Interviewer: The target is a STAS domain-containing protein from Cytophagales.

Target sequence: MYEIAADVDRNILLLRLEGFLTDDEIAAGVTLVMSEVKKLKSGFVVINDISKLKPASPQGTEDIKKAQKYVIDLGASKIIRVTENPISKMQFNRTGVAAGYEAMEVETLEAAYALIG

Starting minibinder: GLTREELAAELIELIRGIGAAETPDGAAQIEWLREGPDSVENNFNAILYVTSEAFDNPAAMRRLIAVLRRAEEAEFRAAGRAVERSARRRNQ

The two are predicted to dock like this:
């Protein structure tokens, strides 16, 4: 399951992803990310809560990577990931070489909101 | 050290060893490792899966760390060190 919401007032894109997502669920989620992010202004912050997310299929993984590139290209200034899994942190760092944005990892959603300032 | 194909075989045995082979998500990981054993992404996803599913299982974590230490590629060895550091912190 997933929750994807733009907070226009704070200029935040919130993603909460949980469990084993099918390729169809990932494709639908990516579509929703693309529509929600358009409500935001360049310089928006992404909070990506993946603390309960299980690995997707190879196709799903590729689609997630493309979505990450899309939000960076639209002007994400920070991507804050919520996870305790060190392999999840490494995987995103392998693919998230970001010119012009700040990548951070925290262990709780509350900590993610505390970093926004 | 272990090639990607050899690492994939070890990860399949690890998924079996933690009792996950009969679950839908564990069976899927095994299938993807068998279909693409030379894939860096498939191997990392399997490592992520084992770390997530067996984080409370010290024997499984020790076996994962030992397998990753034997990997030919430095990225997988680094993953083993990261798992080891994380497991030590969780046991404090």
């Amino acid at each position: 399951m997933y929750e994807i919401a733009a907070d226009v007032d704070r200029n935040i894109l919130l993603l909460r992803l949980e469990g084993f997502l099918t390729d169809d669920e990932i494709a639908a989620g990516v579509t929703l990310v693309m529509s929600e992010v358009k409500k935001l202004k360049s310089g928006f912050v992404v909070i990506n809560d993946i603390s309960k997310l299980k690995p997707a299929s190879p196709q799903g993984t590729e689609d997630i990577k493309k979505a990450q590139k899309y939000v960076i290209d639209l002007g994400a200034s920070k991507i804050i990931r919520v996870t305790e899994n060190p392999i999840s942190k490494m995987q995103f760092n392998r693919t998230g070489v970001a010119a012009g944005y700040e990548a951070m990892e925290v262990e709780t959603l509350e900590a993610a909101y505390a970093l926004i300032g | 050290g272990l090639t990607r194909e050899e690492l994939a075989a070890e990860l399949i045995e690890l998924i079996r060893g933690i009792g996950a082979a009969e679950t839908p998500d564990g069976a899927a990981q095994i299938e993807w490792l068998r279909e693409g054993p030379d894939s860096v992404e498939n191997n990392f996803n399997a490592i992520l899966y084992v770390t997530s599913e067996a984080f409370d299982n010290p024997a499984a974590m020790r076996r994962l760390i030992a397998v990753l230490r034997r990997a030919e590629e430095a990225e997988f060895r680094a993953a083993g060190r990261a798992v080891e550091r994380s497991a030590r912190r969780r046991n404090q």

Designer: Nothing here is measured; the structures and the effects on binding are all predictions.

Interviewer: Can you tell me whether D25Y/A28Y improves the binder's affinity?

Designer: No, predicted affinity drops. In the binder's helix 2, D25 rests against target F20 and forms a salt bridge with target K54, while A28 only grazes F20. The mutant has no reliable placement. Two large rings may crowd this edge, and the starting design remains the parent sequence.

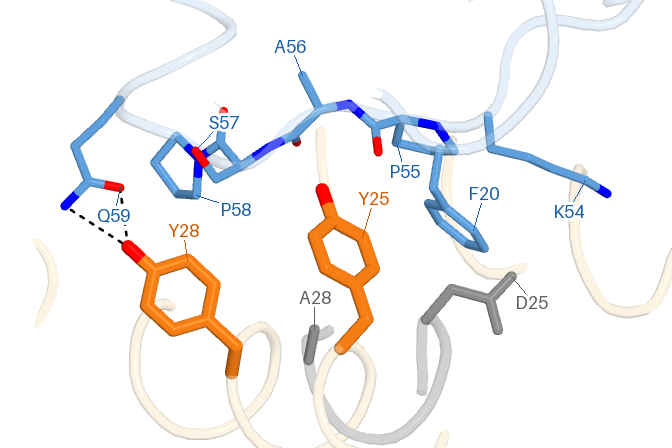
D25Y/A28Y near target F20, K54 and P55 to Q59, with old side chains gray, new ones orange and target residues blue. Throughout, dashed lines are the polar contacts of just the one model drawn; the discussion ignores those that don't recur across predictions.

Interviewer: True or false: D25S costs some binding.

Designer: False; it is predicted to gain binding. Serine gives up the salt bridge to target K54 but stays against F20. Binder P24 now meets F20 too, binder F44 reaches target M90, and binder N45 trades its hydrogen bond to target T61 for one to the A56 backbone. A smaller side chain may let the binder settle better. D25S enters the parent sequence.

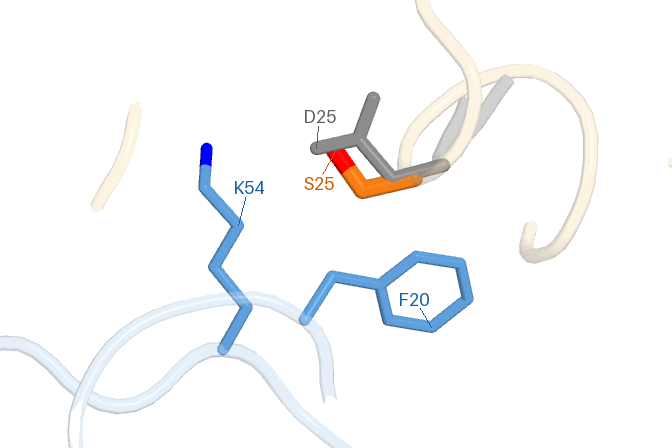
D25S beside target F20 and K54.

Interviewer: Sort L48I/S52D/S86D into one of three bins: stronger, weaker or no change.

Designer: Essentially no predicted change. In helix 3, I48 keeps leucine's contacts with target P55, I87 and S88, adds Q91, and makes a backbone hydrogen bond to N85. Binder D52 also bonds to N85, and D86 lies against target P86 as serine does. Among other shifts, binder E41 swaps its salt bridge from target R94 to K65. Gains and losses may cancel, and nothing is kept.

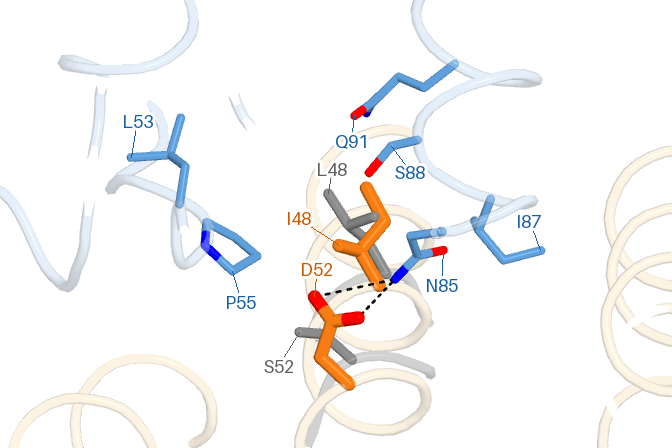
L48I and S52D with target P55, N85, I87, S88 and Q91.

Interviewer: What happens to binding with P24F/E53L/E75R?

Designer: Predicted binding decreases sharply, leaving no dependable complex. In the parent sequence, P24 touches target F20, while E53 and E75 pair with target K54 and R94. The mutant removes both acids and puts a positive charge near R94. That is a plausible cause, though the bulkier F24 could contribute.

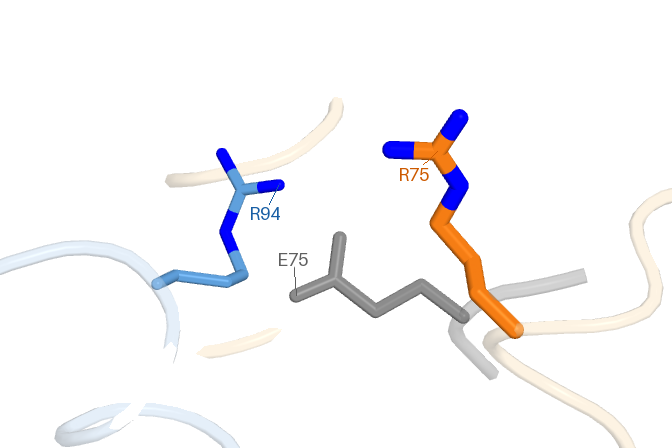
E75R with target R94.

Interviewer: Does I47M improve affinity?

Designer: No, modelled affinity is about steady. Either side chain gives target I87 a hydrophobic partner. Binder V40 gains contact with target R94, while binder N45 loses its bond to the target's A56 backbone. The parent sequence is unchanged.

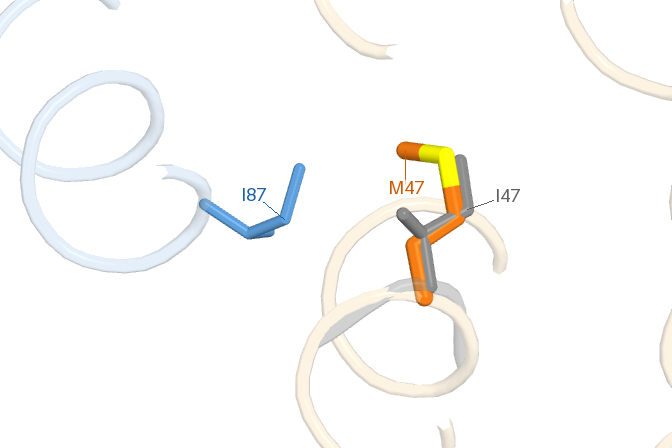
I47M beside target I87.

Interviewer: True or false: I47M/L48I/E73D weakens binding.

Designer: False; computed binding improves, and all three join the parent sequence. M47 stays on target I87. I48 adds target Q91 to its contacts with P55, I87 and S88, and has a backbone hydrogen bond to N85. Binder position 73, in a loop, has no lasting contact before or after. Since I47M alone changes little, I suspect the fit of the branched isoleucine, but this mutant doesn't separate it from the others.

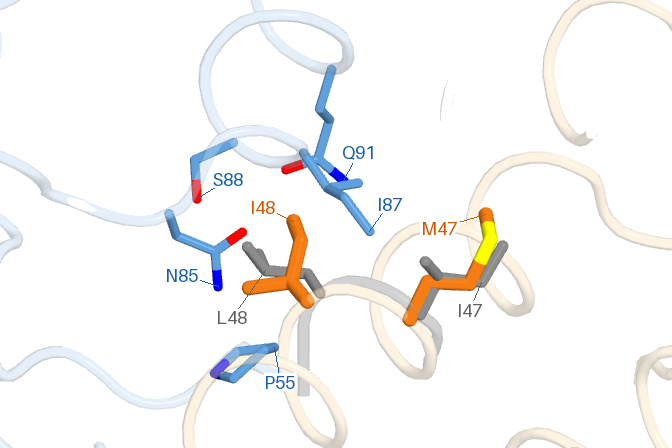
L48I and I47M with target P55, N85, I87, S88 and Q91.

Interviewer: Is N45I/A79Y stronger, weaker or unchanged?

Designer: Much weaker in the prediction, with no trustworthy pose. Binder N45 sits against target P55 and hydrogen-bonds to T61 and Q91, bonds an isoleucine side chain cannot make. Binder A79, in helix 5, fits against target I87 and M90, where tyrosine may be too big. Either mutation could be responsible.

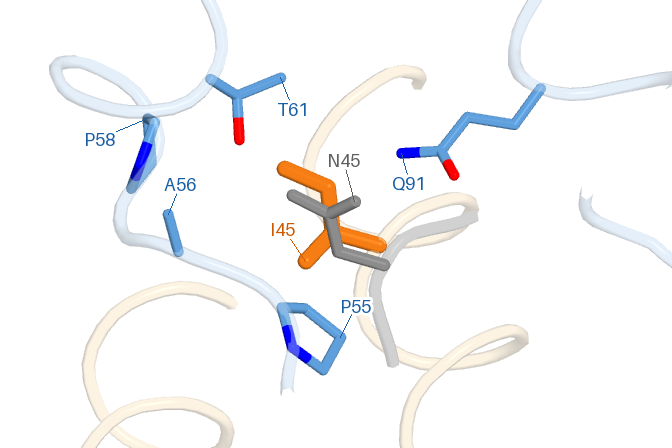
N45I among target P55, A56, P58, T61 and Q91.

Interviewer: Suppose A28D/W32R/I48Y goes in. What happens to binding?

Designer: It is predicted to fall steeply. D28 loses alanine's contact with target F20. Binder W32 spans target F20, A56, S57 and P58, whereas arginine only brushes the last two. Y48 still finds partners, including a hydrogen bond to the target's L53 backbone, but loses Q91 and N85. Putting charges on a largely nonpolar patch probably hurts, though the tyrosine may share the blame.

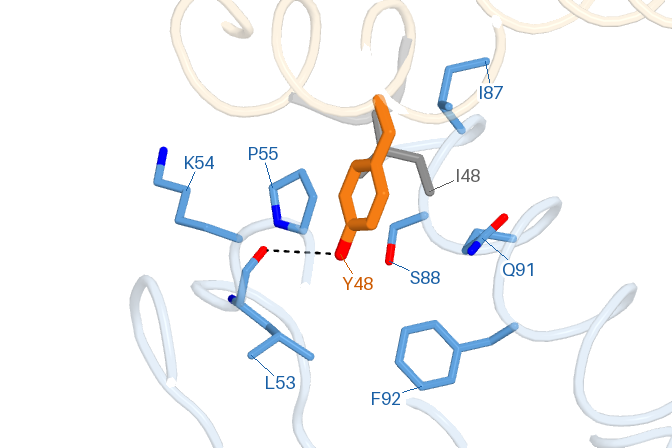
I48Y with target L53, K54, P55, I87, S88 and Q91.

Interviewer: Would F44R/E53D raise affinity?

Designer: No, expected affinity drops a long way. The ring of binder F44 lies against target I87 and R94; arginine leaves both and hardly reaches Q91. D53 preserves the salt bridge to target K54, so I lean toward the new positive charge near R94 as the problem. Binder I48 and A79 also lose target S88 and M90, respectively.

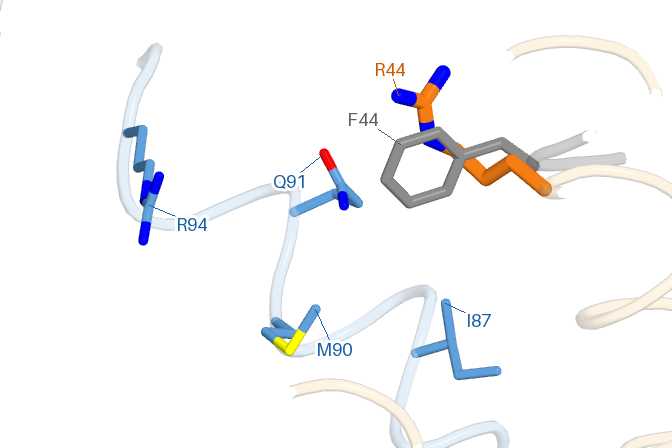
F44R with target I87, M90, Q91 and R94.

Interviewer: True or false: A28Y/S52Q costs binding.

Designer: True, and the predicted loss is large. In the parent sequence, A28 sits against target F20 and S52 just reaches target N85. Both replacements are larger, so crowding is possible, but the mutant's placement is too uncertain for contacts to explain the result.

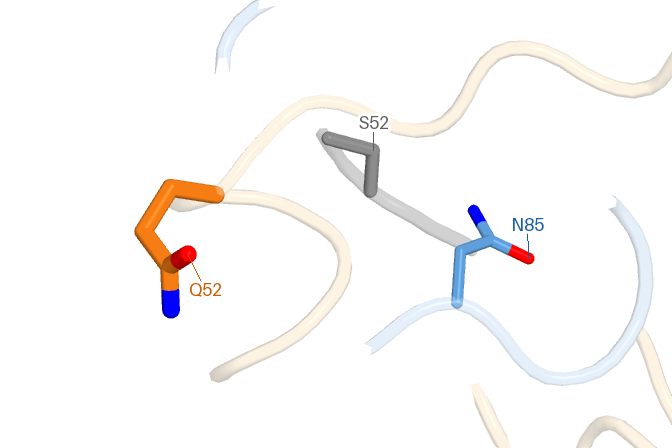
S52Q near target N85, with the mutant overlaid on the parent's pose.

Interviewer: Which bin for F44L: stronger, weaker or no change?

Designer: About no change in computed binding. Leucine only skims target I87, Q91 and R94, but binder N45 regains its bond to the target's A56 backbone, and binder R89 pairs with target E107. These may compensate, so the aromatic ring seems dispensable. The parent sequence keeps F44.

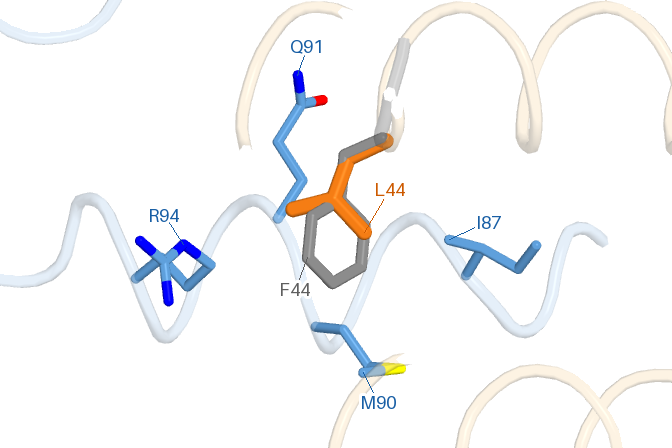
F44L with target I87, M90, Q91 and R94.

Interviewer: What does F44H/I48S/A79R do to binding?

Designer: Modelled binding decreases greatly, and no convincing arrangement emerges. All three original residues are nonpolar and touch target I87. Polar or charged replacements would presumably strip away much of its hydrophobic cover, although their separate effects are unknown.

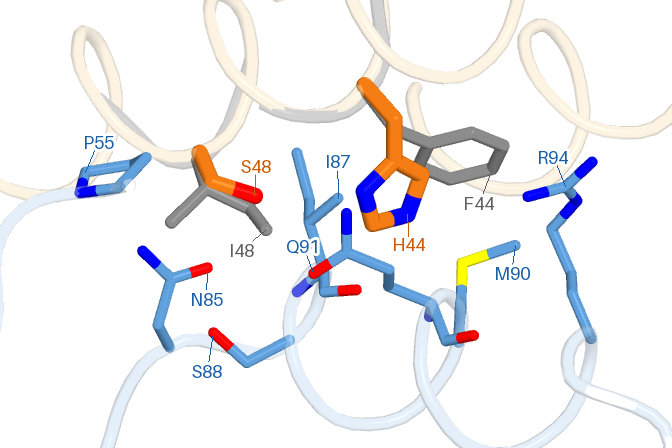
I48S and F44H overlaid on the parent's pose, near target P55, I87, Q91 and R94.

Interviewer: Can you say whether A78Y/A79M improves affinity?

Designer: It doesn't; predicted affinity drops. Y78 lies against target M90, which alanine scarcely reaches, and M79 keeps the contacts with target I87 and M90. However, binder M47 comes away from I87. Extra bulk on helix 5 may disturb how helix 3 meets that same residue.

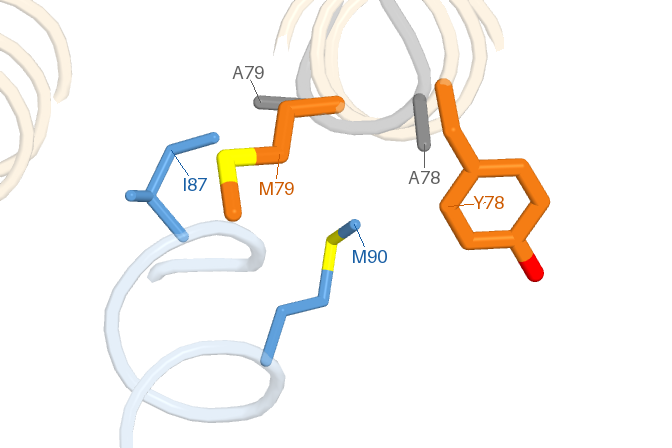
A78Y/A79M beside target I87 and M90.

Interviewer: True or false: A28Y/Q29M/E41D gives up some binding.

Designer: True, a great deal is lost in the prediction. Y28 extends from target F20 to S57 and P58, and M29 firms up a faint contact with target P55. But binder S25 and W32 both leave F20, and W32 also loses target A56. The shorter D41 holds target R94 without K65, where glutamate bridges both. The new contacts apparently don't repay those lost.

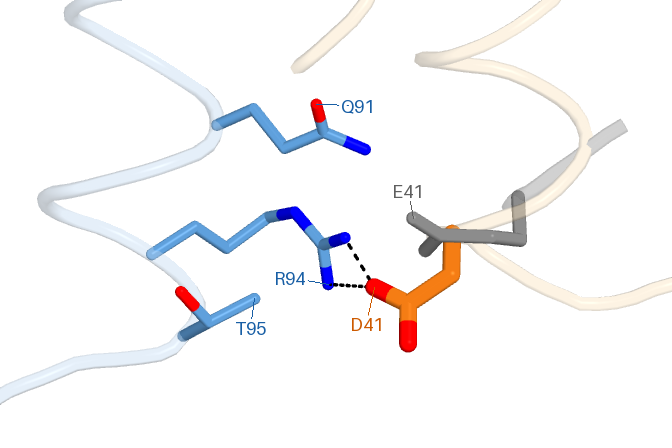
E41D near target Q91, R94 and T95, with the parent binder overlaid on the mutant's pose.

Interviewer: How would you sort Q29W/V40E: stronger, weaker or unchanged?

Designer: Far weaker, as modelled. W29 rests on target P55, which glutamine only brushes, while binder N45 loses its contact there. E40, like valine, hardly meets target R94, and binder E41 ends up close to the like-charged target E62. Displacement and repulsion could both matter.

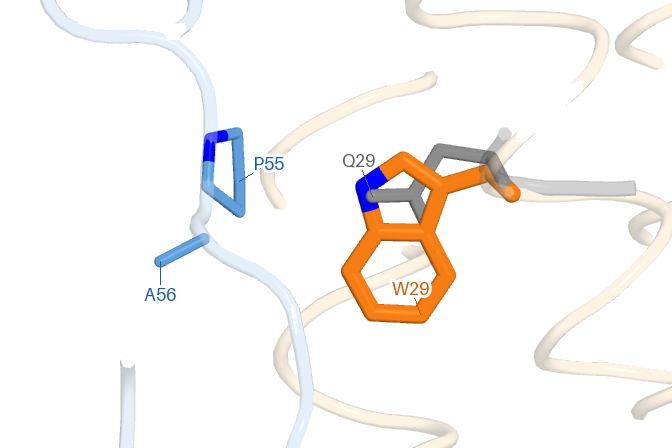
Q29W beside target P55 and A56.

Interviewer: And if I48L is introduced, what happens?

Designer: Predicted binding decreases. Leucine retains target P55, I87 and S88 and the backbone bond to N85, but loses Q91, and binder N45 slips off P55. This reversal isolates position 48: the two side chains are the same size, so where they branch appears to matter. I48 stays.

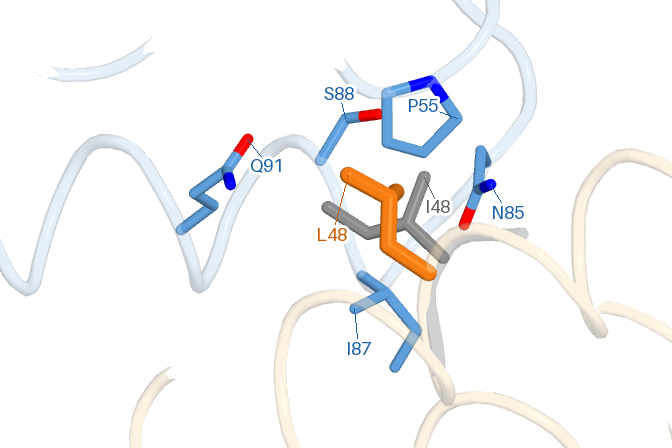
I48L with target P55, N85, I87, S88 and Q91.

Interviewer: Does S52D/F55K improve affinity?

Designer: Yes, computed affinity improves, and both mutations are kept. D52 presses against target N85 and hydrogen-bonds to it, where serine makes only glancing contact; a carboxylate is a good acceptor for that amide. In a binder loop, F55 grazes target E84, while K55 has no persistent partner. S52D also appears in the earlier neutral triple mutant, so I can't credit it alone.

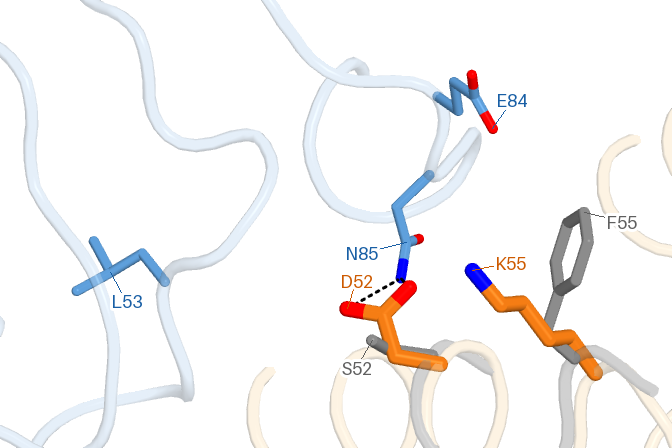
S52D/F55K near target L53, E84 and N85.

Interviewer: Which design comes out best overall?

Designer: The one carrying D25S/I47M/L48I/S52D/F55K/E73D. It is predicted to bind far better than the start, with a confidently modelled interface.

Final sequence: GLTREELAAELIELIRGIGAAETPSGAAQIEWLREGPDSVENNFNAMIYVTDEAKDNPAAMRRLIAVLRRAEDAEFRAAGRAVERSARRRNQ

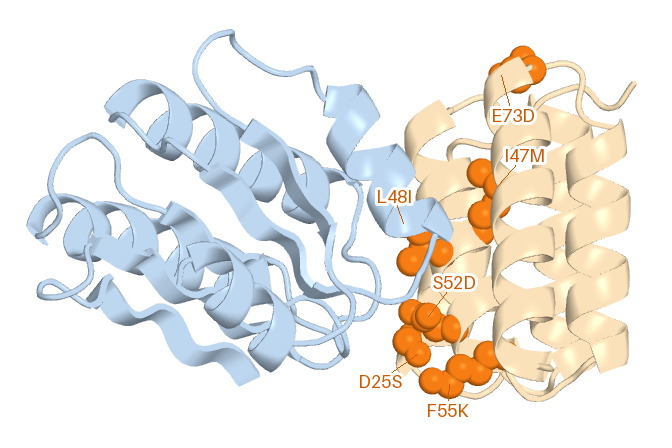
The final complex, with the target pale blue, the binder pale orange and side chains that differ from the start as orange spheres.

Interviewer: What does this target want from a binder?

Designer: The predictions favor nonpolar cover for target I87, supplied by binder F44, M47, I48, A79 and V83. Isoleucine beats leucine at 48, while 44 tolerates leucine and 47 takes isoleucine or methionine. At the patch around target F20 and P58, they favor the broad ring of binder W32 with small neighbours: P24, A28, and serine over aspartate at 25.

Around these patches, they favor matched polar partners. Binder N45 bonds to target T61, Q91 and the A56 backbone, and binder D52 to target N85. Binder acids E41, E53 and E75 meet the target's basic K65, K54 and R94.

They disfavor mutants that add bulk at binder positions 28, 29, 78 or 79, put charges on the nonpolar patches, or remove those polar partners. These warnings come from combined mutations, so they are less certain for any one position than the preferences for S25 and I48.